# Nanobody mutations against a bacterial CopC domain-containing protein

The target was a bacterial CopC domain-containing protein.

Target sequence: MKRVILSLLLIVAASSATLEGHAFLERAEPAVGSAVQQSPRQVGIWFSEEIEPALSTIQIFDASGKEVDKHDVHLDRSNHALLRISLQPLQVGTYKVVWRVGSIDTHVTKGSFTFRVVR

Starting nanobody, numbered sequentially along the chain: EVQLVESGGRLVRTGGSLRLSCAASGFTIDTYPPGWFRQAPGKEREVVAAINSVGGGTWHADFVKGRFTISRDNAKNTVYLQMNSLKPEDTAVYYCAAFGAATIDTEEDEGDYWGQGTQVTVSS

All structures and binding effects were predicted by computation, and none was measured in an experiment.

## Design 1: G57Y, F99L and G100P

In the starting nanobody, G57 in CDR2 had no stable target contact. In CDR3, F99 grazed target T57 and R100, and the G100 backbone hydrogen-bonded to target Q59. With G57Y, F99L and G100P, predicted affinity increased, and this became the working design.

The pose shifted. Y57 packed against target P53, A54 and H74 and hydrogen-bonded to the L75 backbone. L99 rested on target R100, while P100 made only light contacts. Binder N52 and S53 gained hydrogen bonds to the backbones of target P53 and H71, respectively, although binder D112 lost its salt bridge to target K110. The tyrosine's reach into the target loops plausibly helped, but the three mutations were not separated.

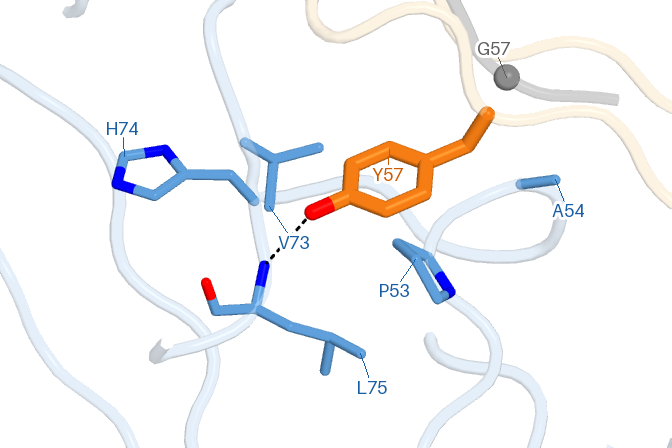
G57Y beside target P53, A54, H74 and L75, with the old binder laid onto the new pose, the old side chain gray, the new one orange and target residues blue. Dashes in these pictures mark polar contacts in a single prediction; the text goes by what most predictions agree on, which may be fewer bonds.

## Design 2: T31R, Y57L and D105E

T31R changed a CDR1 residue lying against target H71, Y57L replaced the tyrosine spanning target P53, A54, H74 and L75, and D105E altered a CDR3 position with no lasting contact. Predicted affinity decreased sharply, and the mutations were dropped.

No reliable pose emerged. Leucine cannot supply the tyrosine's side-chain hydrogen bond, and arginine may have fitted poorly beside target H71, but the cause remained uncertain.

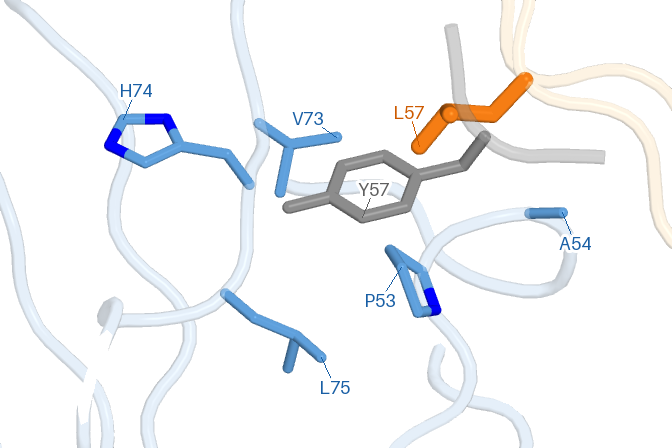
Y57L with target P53, A54, H74 and L75.

## Design 3: S53P, V54S and I104S

In CDR2, S53 hydrogen-bonded to the backbone of target H71 and V54 lay against target D72, while I104 in CDR3 contacted target V98. Combining S53P, V54S and I104S decreased predicted affinity, so the working design stayed as it was.

All three new residues only brushed the target. Binder N52 lost its bond to target P53, and binder L99 and A101 no longer packed against target R100. Trading two hydrophobic side chains for serines while removing a hydrogen bond probably loosened both loops.

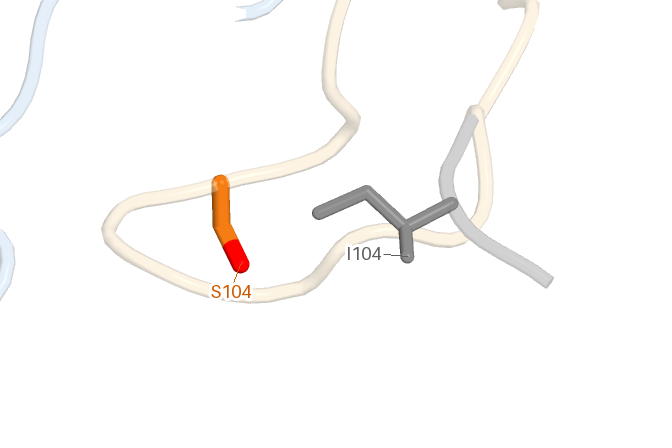
I104S, with the old binder laid onto the new pose and no target residue near enough to draw.

## Design 4: T103P

T103P replaced a CDR3 threonine that had no persistent contact with the target. Predicted affinity increased, and the mutation joined the working design.

The proline made no persistent contact either, so contacts did not explain the gain. Proline restricts the backbone and may have favored a loop shape suited to binding.

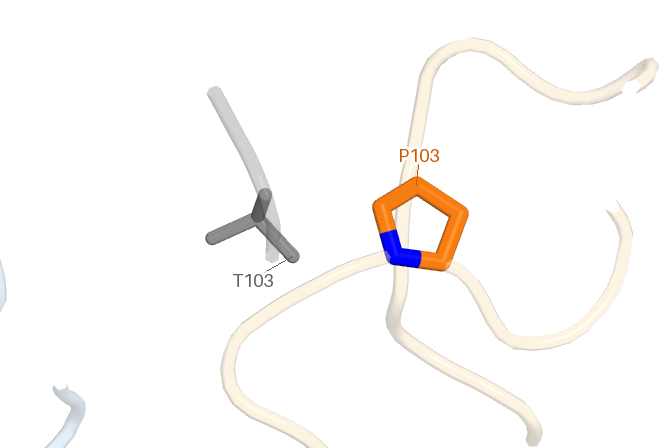
T103P, with the old binder superposed on the new pose and no target residue within drawing range.

## Design 5: T31R, S53I and P100K

T31R and S53I changed two residues that engaged target H71, one by packing and one by a hydrogen bond. P100K replaced a proline that skimmed target T57, Q59 and R100. A large decrease in predicted affinity followed, and none was kept.

The complex could not be modelled with confidence. New positive charge near target R100 or crowding around target H71 could have contributed.

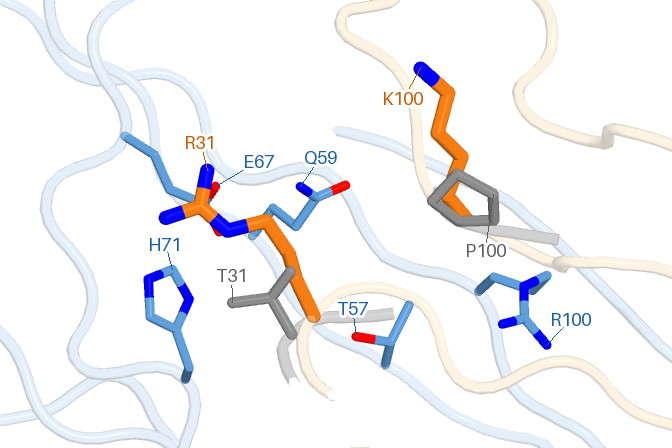
T31R and P100K with target T57, Q59, E67, H71 and R100.

## Design 6: S53P, V54G and P100R

Binder S53 bonded to the target H71 backbone, V54 packed against target H71 and D72, and P100 lightly touched target T57, Q59 and R100. With S53P, V54G and P100R, predicted affinity decreased greatly, and the working design was retained.

The new residues made only glancing contacts, and binder A102 lost its packing against target F61. CDR2 thus gave up a hydrogen bond and a packing side chain, and the arginine apparently offered nothing in return.

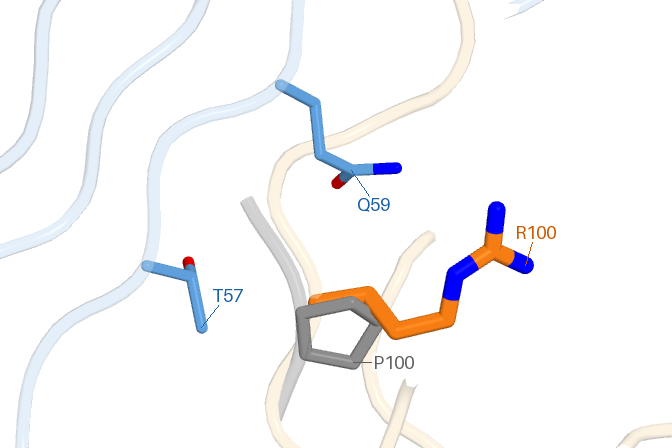
P100R beside target T57 and Q59.

## Design 7: S53P

S53P alone replaced the CDR2 serine that hydrogen-bonded to the backbone of target H71. It decreased predicted affinity and was set aside.

The proline only grazed H71. Since proline cannot donate a hydrogen bond, the likely cost in this background was losing that bond with no new contact to offset it.

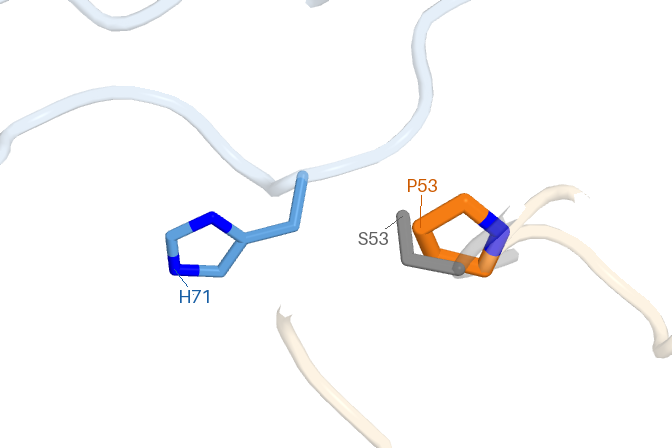
S53P next to target H71.

## Design 8: A101Y

A101 in CDR3 sat against target T57, V98 and W99, with its backbone hydrogen-bonded to target Q59. A101Y produced a steep decrease in predicted affinity and was not carried forward.

The tyrosine packed against target T57 and Q59 but lost V98, W99 and the backbone bond. Neighboring binder A102 also lost target F61. The ring was probably too large to let the loop lie close to the target's strands.

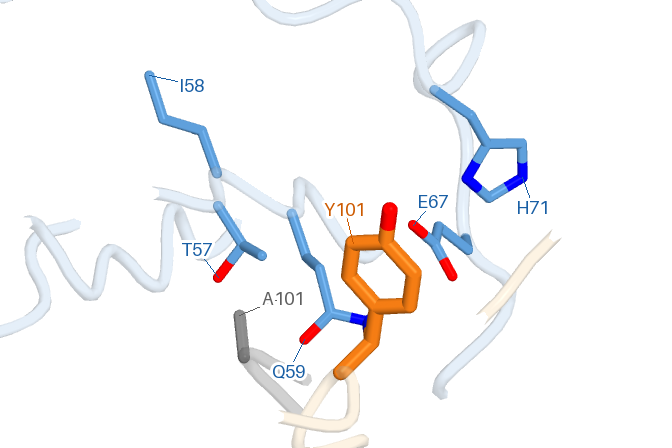
A101Y with target T57, I58, Q59, E67 and H71, the old binder laid onto the new pose.

## Design 9: T31I, P34V and S53P

In CDR1, T31 packed against target H71 and P34 had no stable contact, while S53 in CDR2 bonded to the H71 backbone. Together, T31I, P34V and S53P increased predicted affinity, and all three entered the working design.

I31 kept the H71 contact, whereas binder V34 and P53 had no steady partners. Binder P33 gained packing against target T57, and N52 gained packing against target A54 and a bond to the S56 backbone. Binder Y32 lost its bonds to target Q59 and E67, and W59 lost target L55. Because S53P alone had been unfavorable, one or both CDR1 mutations probably offset its cost, perhaps by letting the loops settle differently.

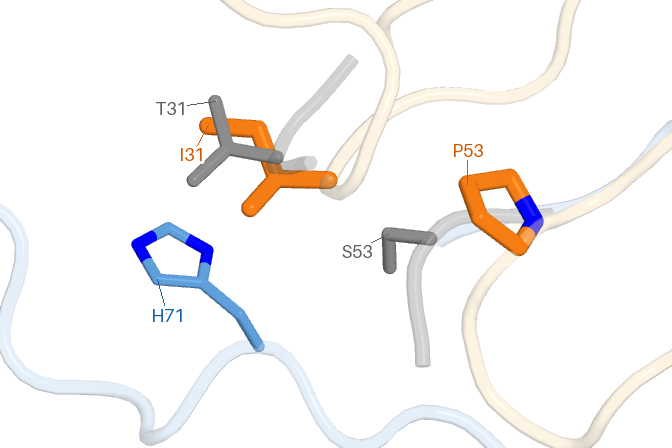
T31I and S53P with target H71.

## Design 10: W59I

W59I replaced the CDR2 tryptophan that rested on target E52 and T106. Predicted affinity was essentially unchanged, and the working design kept W59.

The isoleucine contacted target E52, A54 and I104, and framework residue V47 also reached target I104. These contacts may have made up for the missing aromatic ring.

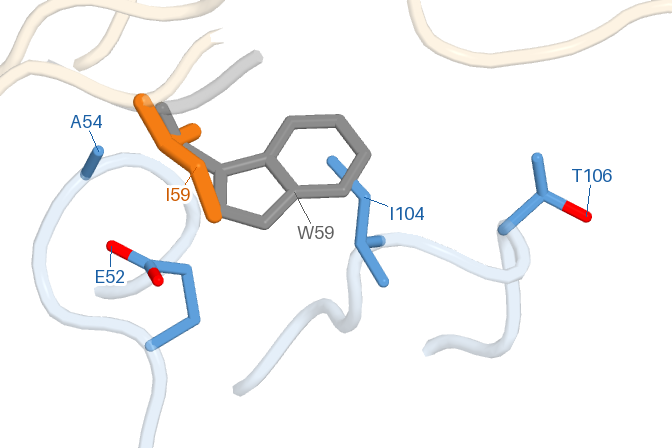
W59I with target E52, A54, I104 and T106.

## Design 11: A101G

A101G removed the methyl group of the alanine that packed against target T57, Q59, V98 and W99 and bonded to Q59 through its backbone. Predicted affinity decreased markedly, so the alanine stayed.

In a shifted pose, the glycine merely brushed Q59, and binder A102 also lost its backbone bond to that residue. Binder L99 moved from target R100 to L55. Taken with A101Y, this suggested a snug site that a methyl group filled well. Glycine's flexibility may have added to the loss.

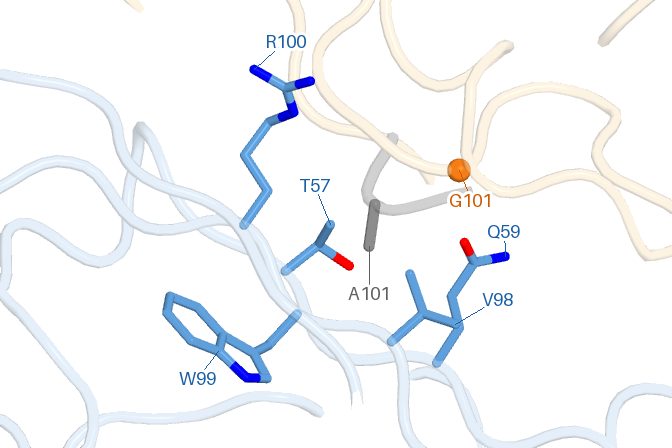
A101G with target T57, Q59, V98, W99 and R100.

## Design 12: I31S, A50L and A101Q

Binder I31 touched target H71, A50 in CDR2 lay against target A54 and L55, and A101 sat among target T57, Q59, V98 and W99. I31S, A50L and A101Q brought a large decrease in predicted affinity and were discarded.

There was no dependable pose to inspect. Enlarging two closely packed alanines may have held the surfaces apart, although the loss of the isoleucine could also have mattered.

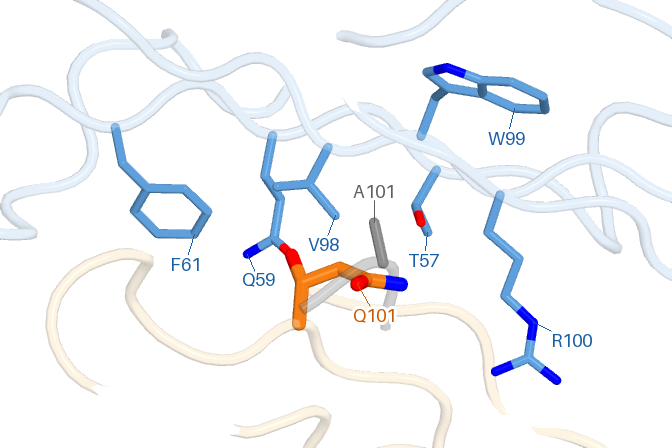
A101Q with target T57, Q59, F61, V98, W99 and R100.

## Design 13: Y32Q, A50W and A102Y

Y32 in CDR1 grazed target Q59, and A50 contacted target A54 and L55. A102 in CDR3 packed against target F61 and V98, with a backbone bond to Q59. When Y32Q, A50W and A102Y were combined, predicted affinity decreased sharply, leaving the working design in place.

The binding pose was again uncertain. Two bulky aromatic groups in place of alanines made crowding a plausible explanation, but no single mutation could be blamed.

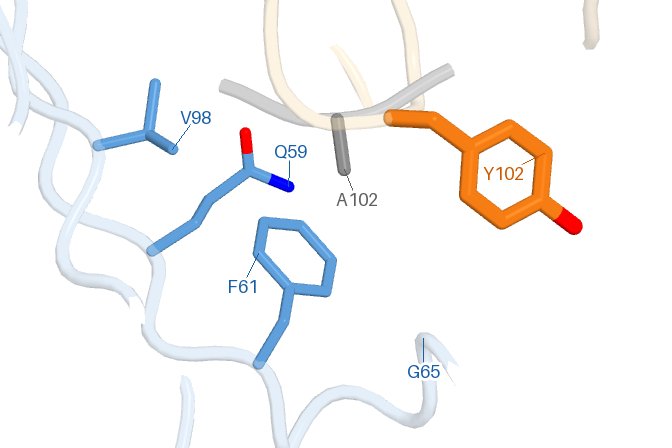
A102Y with target Q59, F61, G65 and V98.

## Design 14: N52I

N52I replaced the CDR2 asparagine that hydrogen-bonded to the backbones of target P53 and S56 and packed against A54. The decrease in predicted affinity was large, and N52 was retained.

Isoleucine kept the A54 contact but neither bond. The pose shifted, and although CDR1 gained bonds to target H71 and Q59, binder A50 lost target L55, and Y57 lost its H74 packing and L75 bond. The asparagine's amide probably positioned CDR2 in a way that a similarly sized nonpolar group could not.

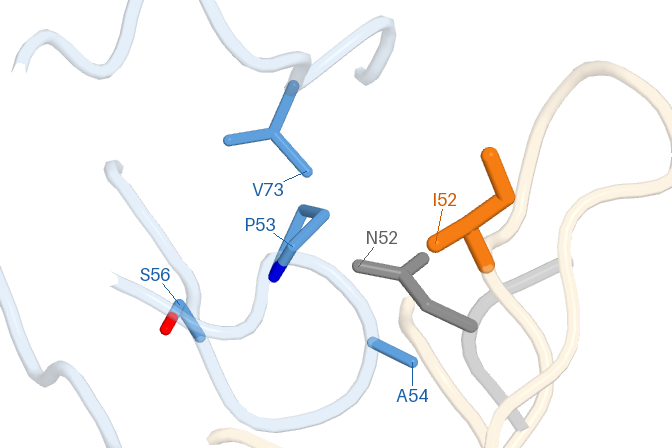
N52I with target P53, A54, S56 and V73.

## Design 15: Y57R

Y57R changed the CDR2 tyrosine that packed against target P53, A54, H74 and L75 and bonded to the L75 backbone. Predicted affinity decreased greatly, and the tyrosine was kept.

The arginine only skimmed target P53, A54 and L75, and a new backbone bond from binder E110 to target K110 did not compensate. A flexible, charged chain seemed a poor substitute for a flat ring bearing a hydroxyl.

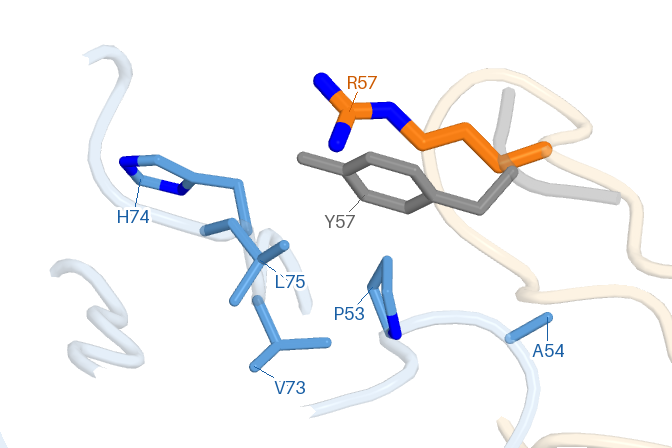
Y57R with target P53, A54, H74 and L75.

## The final design

Design 9 was the best overall, with a large increase in predicted affinity over the start and a confidently modelled interface. It carried T31I, P34V, S53P, G57Y, F99L, G100P and T103P.

Final sequence: EVQLVESGGRLVRTGGSLRLSCAASGFTIDIYPVGWFRQAPGKEREVVAAINPVGGYTWHADFVKGRFTISRDNAKNTVYLQMNSLKPEDTAVYYCAALPAAPIDTEEDEGDYWGQGTQVTVSS

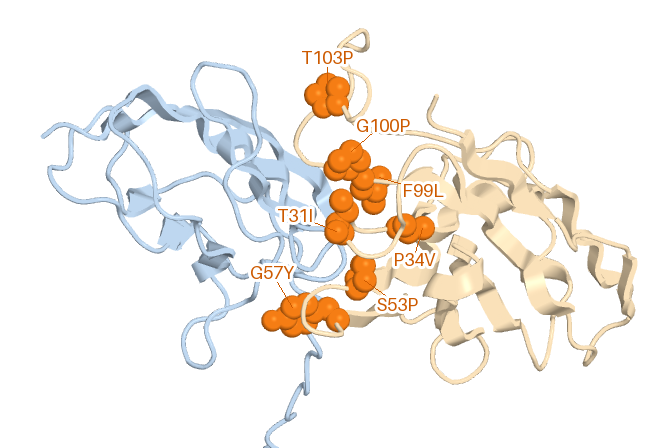
The whole final complex, with the target pale blue, the binder pale orange and side chains that differ from the start as orange spheres.

## What the predictions favored in a binder

Against the target loops at P53–S56 and H71–L75, the predictions favored binder side chains that combined packing with hydrogen bonds to the target backbone, namely asparagine at 52 and tyrosine at 57. Hydrophobic I31 and V54 covered the area around target H71, and a small A50 lay against target A54 and L55.

Against the target strands, they favored alanine at binder 101, where both larger and smaller residues fared badly. A101 and A102 lay close enough to bond to target Q59 through their backbones, while binder L99 packed against target R100 and D112 formed a salt bridge with it. Proline at 103 helped without steady contact, position 59 accepted tryptophan or isoleucine, and proline at 53 was carried only alongside T31I and P34V.

The clearest things to avoid were resizing A101 and giving up the chemistry of N52 or Y57. Bulky residues at binder 50 or 102 and positive charges at 31 or 100 also accompanied large predicted losses, although these appeared only in combination with other mutations.